# Fitting a helical minibinder to a TnsA endonuclease-like protein

This site poses a problem of mixed chemistry. Aromatic and aliphatic side chains lie beside lysine, arginine and glutamate, so a binder must cover greasy surface while accommodating charges of both signs. The target is a TnsA endonuclease-like protein from the Rhizobium/Agrobacterium group, possibly a single domain of it.

Target sequence: MFLNNPLGTGPLRCESWFEAQCAVYLMSRRDVVDVSCQYGVEYAKGKFHYFDFRVVYKSGLVRLLAARPAQLDNHGKLLAKLELIRNHSLHLHADDCKIMTDELVTKAVFLRSAEILRARELKNNENCNCMQRLLSGMKETFKVCELLQEFADLGAARTAMWNLIDIGVLEHACSRPDYMTMTDISYLRQCA

Starting binder, 64 residues in three helices: MTRAEYEADAYMAQLRRFFDWLIEEARRRGDERALRELRREARENLPKDREEALEAFSELFGER

All structures and binding outcomes here are predicted, not measured. Each round edits the template, the best design so far.

## Round 1: E25R/D49L

Here's the takeaway for E25R/D49L: predicted binding deteriorates. On binder helix 1, Arg25 turns a like-charge encounter with target Glu121 into a salt bridge. In a binder loop, however, Leu49 keeps only the packing against target Trp17, losing the aspartate's hydrogen bond to that residue and its salt bridge to target Lys107. The template stays.

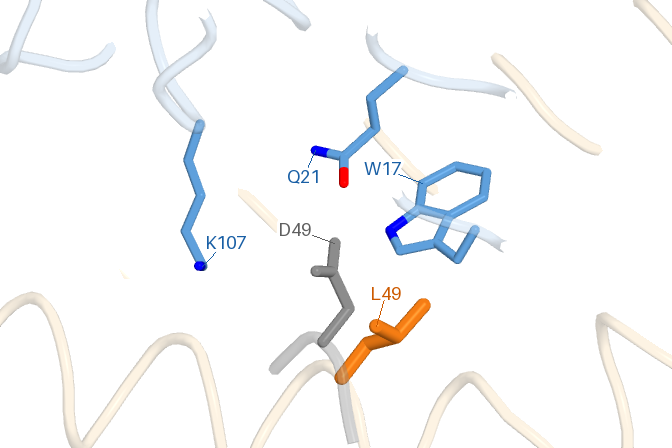
D49L near target Trp17, Gln21 and Lys107, with the old side chain gray, the new one orange and target residues blue. In every panel, a dashed line is a polar contact in that particular model; only those that persist from model to model count as bonds in the text.

## Round 2: D49L

With D49L alone, the predicted affinity for the target falls steeply. The same polar contacts vanish, and binder Glu52 also loses its salt bridge to target Lys107. Leucine apparently cannot replace a carboxylate beside this lysine. The milder loss in round 1 suggests that E25R partly compensated there.

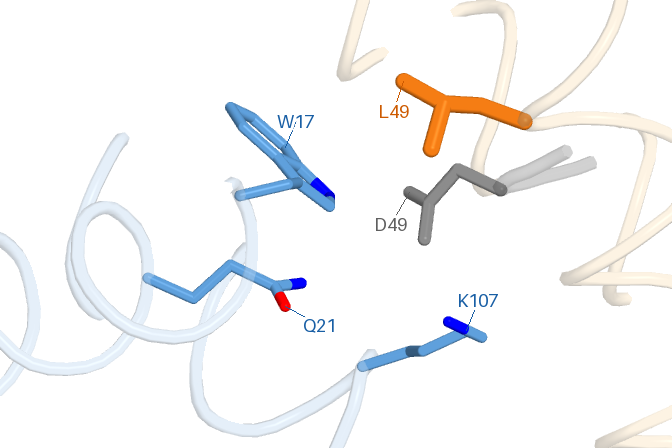
D49L with target Trp17, Gln21 and Lys107.

## Round 3: N45H

N45H is a predicted gain for binding. Asparagine and histidine both rest against target Trp17 from binder helix 2, but the imidazole ring plausibly offers the indole a broader face while remaining polar. Helix 1 contacts also shift, with binder Tyr6 reaching target Ile185 and binder Tyr11 leaving target Phe110. N45H enters the template.

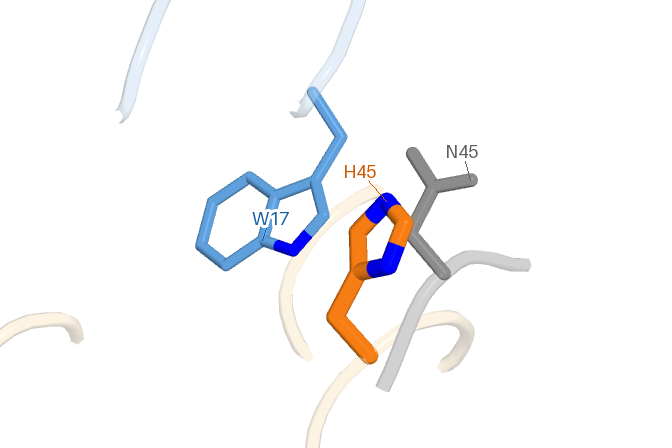
N45H beside target Trp17.

## Round 4: R64L

The model says R64L leaves the strength of the interface intact. The binder's terminal Arg64 lies against target Tyr179 and hydrogen-bonds to its backbone, whereas leucine makes no lasting contact. That attachment appears dispensable, as often happens at a mobile chain end. The template keeps arginine.

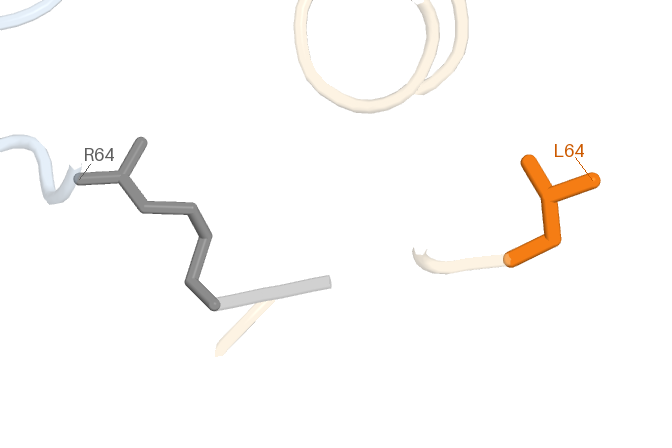
R64L, with the old binder laid onto the new pose and no target residue close enough to draw.

## Round 5: E41L/E59S

According to the structural model, E41L/E59S leaves binding essentially unaffected. On binder helix 2, Leu41 packs against target Met1, as glutamate did. On helix 3, Ser59 gives up a salt bridge to target Lys107. Either both changes matter little or a better hydrophobic match offsets the lost charge pair. Neither is kept.

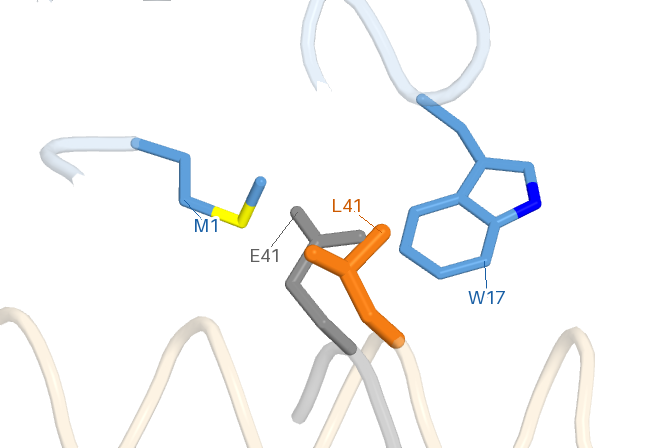
E41L with target Met1 and Trp17.

## Round 6: E37F/E59Y

If E37F/E59Y is tested, it is expected to come out behind the template. Binder Glu37 only grazes target Met1 and Phe2, while Phe37 settles against Met1. Binder Tyr59 forfeits the salt bridge to target Lys107 and finds no stable partner. Round 5 lost that bridge without a net penalty, so its loss alone is an incomplete explanation. Both edits are dropped.

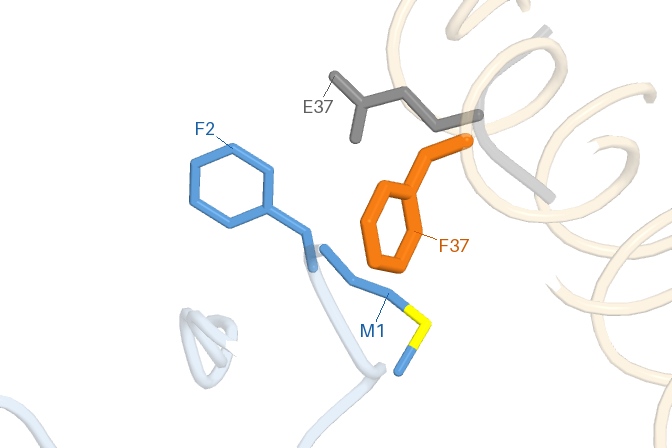
E37F next to target Met1 and Phe2.

## Round 7: R3K

Here's the takeaway for R3K: computed binding holds steady. At the start of binder helix 1, either side chain merely brushes target Met180. Preserving the charge at such a peripheral position probably changes little, and arginine stays.

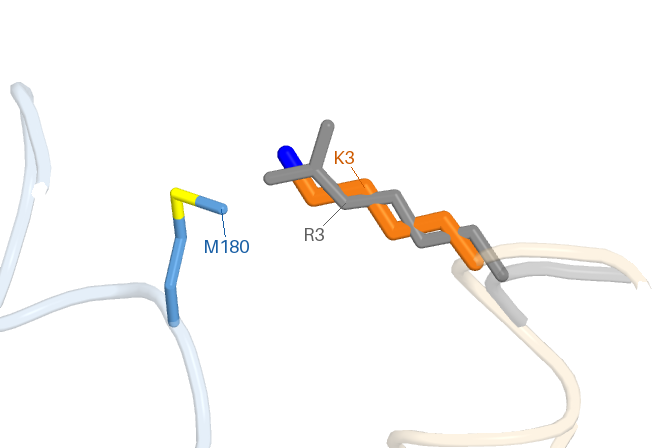
R3K beside target Met180.

## Round 8: E7Q/R64V

With E7Q/R64V, the modelled affinity falls sharply. The binder adopts a different pose, in which helix 1 residue 7 trades target Thr183 for target Glu115 and Val64 no longer holds target Tyr179. Since R64L was tolerated, suspicion falls on E7Q: removing the negative charge could ease an approach to Glu115. Neither edit is tested alone, however, and both are discarded.

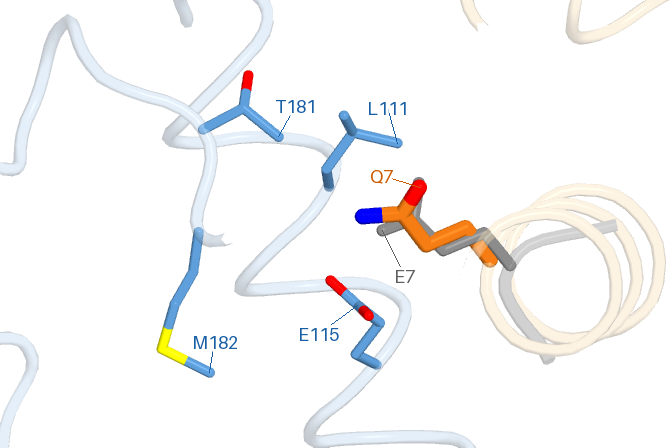
E7Q with target Leu111, Glu115, Thr181 and Met182, the old binder laid onto the new pose.

## Round 9: Q14S/E37Y

Q14S/E37Y is predicted to be binding-neutral. On binder helix 1, Gln14 hydrogen-bonds to the backbone of target Met182. The shorter serine bonds to target Glu115 instead and touches target Leu111, so one polar contact may substitute for another. Binder Tyr37 makes no persistent contact where glutamate made very little. The template is unchanged.

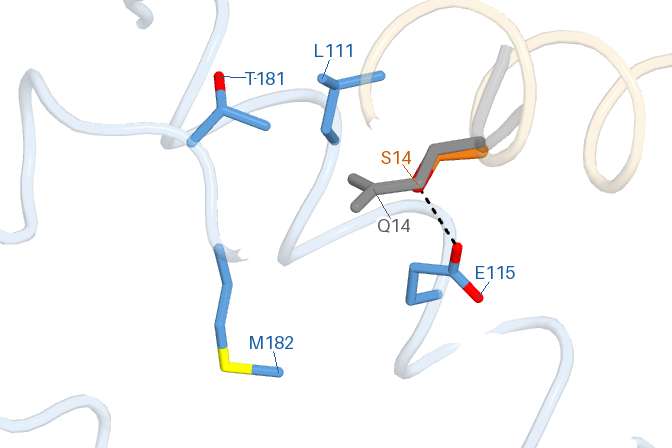
Q14S among target Leu111, Glu115, Thr181 and Met182.

## Round 10: E25N/A56L

The model says E25N/A56L strengthens the interface with the target. Binder Asn25 removes the negative charge near target Glu121 and packs against target Asn4. On binder helix 3, Leu56 only skims target Lys107, as alanine did. Relief of repulsion would fit the apparent compensation by E25R in round 1, but leucine could also help by stabilizing its helix, and the two are not separated. Both join N45H in the template.

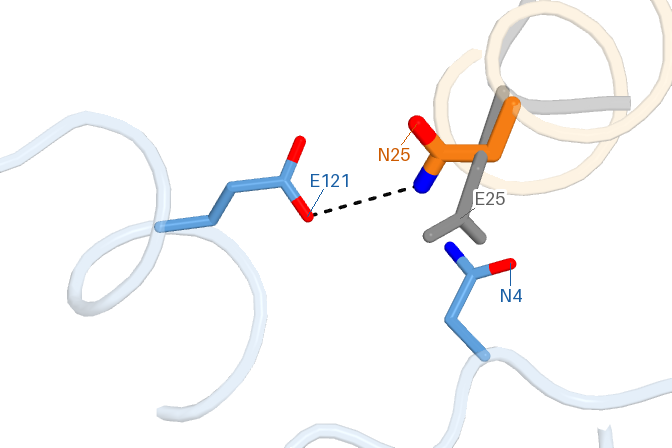
E25N with target Asn4 and Glu121.

## Round 11: F19L/F61L

According to the structural model, F19L/F61L greatly decreases binding. Phe19 on binder helix 1 contacts target Met1 and Trp17, but leucine hardly reaches Trp17, and neighboring binder Phe18 loses both partners too. Binder Leu61 gives up a faint contact with target Tyr179. The disrupted cluster points toward position 19, although losing Phe61 might also disturb the binder's fold. Both phenylalanines stay.

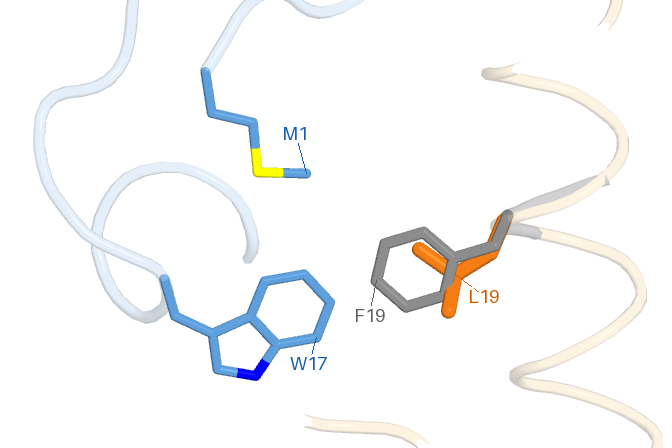
F19L with target Met1 and Trp17.

## Round 12: L22E

If L22E is tested, it should be predicted level with the template. Binder Leu22 lies against target Leu3 and Asn4. Glutamate retains the Leu3 contact and hydrogen-bonds to the Asn4 backbone, which may repay the cost of placing a charge there. The template keeps leucine.

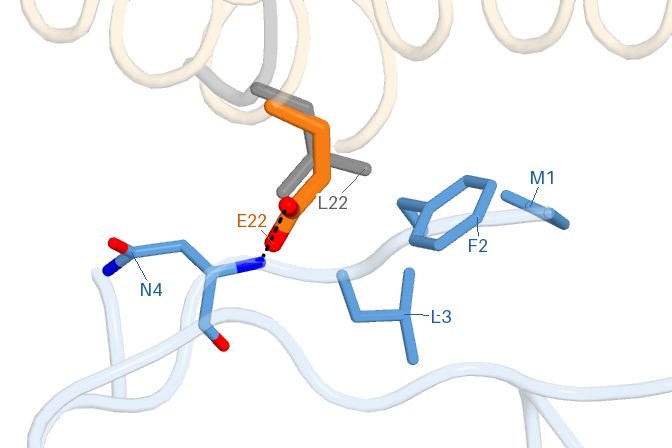
L22E alongside target Met1, Phe2, Leu3 and Asn4.

## Round 13: Q14M/L15M

Here's the takeaway for Q14M/L15M: predicted binding barely moves. Binder Met14 loses the hydrogen bond to the target Met182 backbone but extends its packing to target Trp162 and Thr181. Binder Met15 stays on target Trp17 and exchanges target Phe110 for Leu111. Flexible nonpolar chains seem able to cover this surface about equally well. Neither edit is adopted.

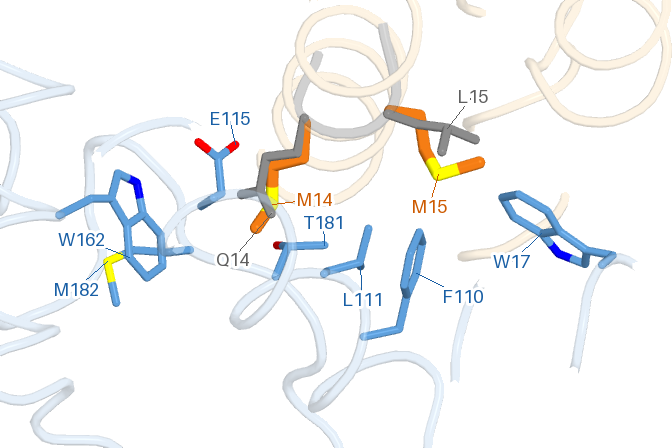
Q14M/L15M with target Trp17, Phe110, Leu111, Glu115, Trp162, Thr181 and Met182.

## Round 14: L15S/F18Y

With L15S/F18Y, the computed affinity drops steeply, and the binder cannot be placed reliably. In the template, binder Leu15 and Phe18 both contact target Trp17 and Phe110, with Phe18 also reaching target Met1, Val24 and Ala114. Serine removes nonpolar bulk, and tyrosine brings a hydroxyl to a greasy patch. Either could be responsible, and neither is kept.

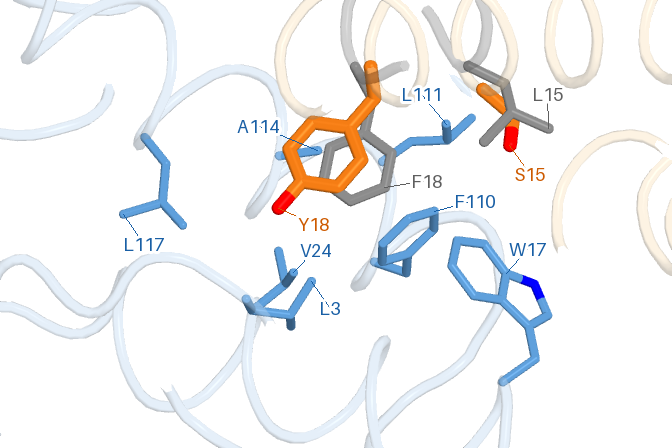
L15S/F18Y amid target Leu3, Trp17, Val24, Phe110, Leu111, Ala114 and Leu117.

## Round 15: L22F/E41R

L22F/E41R is a large predicted loss for binding. Binder Phe22 keeps target Leu3 but trades target Asn4 for Val24, while binder Arg41 still touches target Met1. At the start of helix 1, the binder's Arg3, Tyr6 and Glu7 lose contacts with target Met180, Thr183 and Thr181, respectively. The larger ring may lever the helix aside, though the arginine's charge cannot be excluded as a cause. The template stands.

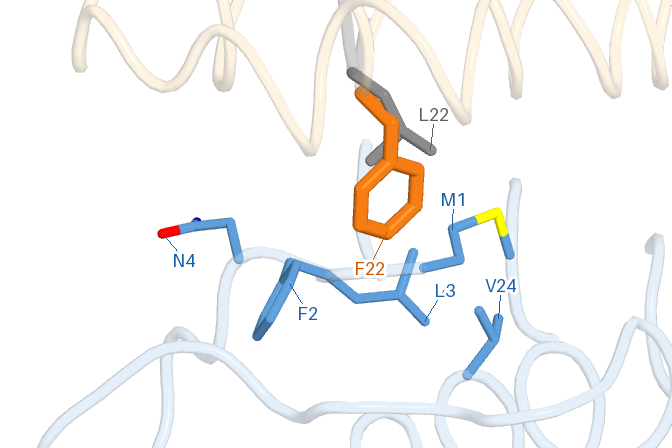
L22F with target Met1, Phe2, Leu3, Asn4 and Val24.

## What this target wants from a binder

The best design is the round 10 template, carrying E25N/N45H/A56L. It is predicted to bind far better than the starting design, with a confidently modelled interface.

Final binder sequence: MTRAEYEADAYMAQLRRFFDWLIENARRRGDERALRELRREAREHLPKDREEALELFSELFGER

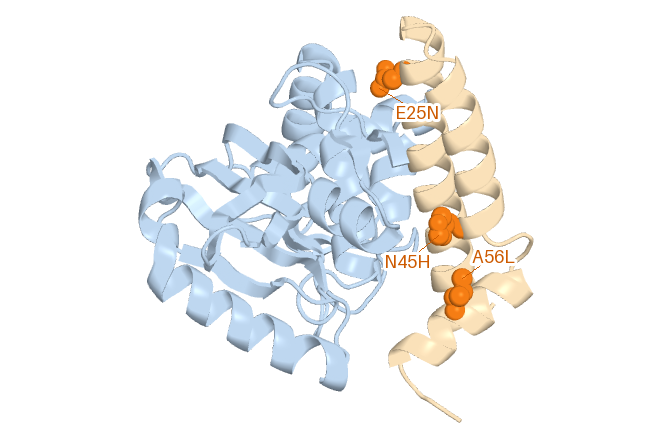
The final complex, with the target pale blue, the binder pale orange and side chains that differ from the start as orange spheres.

The predictions favor a hydrophobic center on binder helix 1: leucine or methionine at 15 and phenylalanines at 18 and 19, covering the patch around target Met1, Trp17, Val24 and Phe110. Binder Trp21 extends the interface to target Leu117, Arg118 and Glu121. Histidine is preferred to asparagine at binder position 45, against target Trp17. A non-acidic polar residue appears to suit binder position 25 near target Glu121, although asparagine is tested only together with Leu56.

The predictions also favor keeping binder Asp49, whose replacement by leucine is costly in the starting design, and more tentatively Glu7. Binder positions 3, 14 and 64 accept some substitutions without gain, and 22 accepts glutamate. Changes to avoid, on evidence from paired edits, are shrinking or adding hydroxyls to the hydrophobic center, placing aromatics at both 37 and 59, and combining Phe22 with Arg41.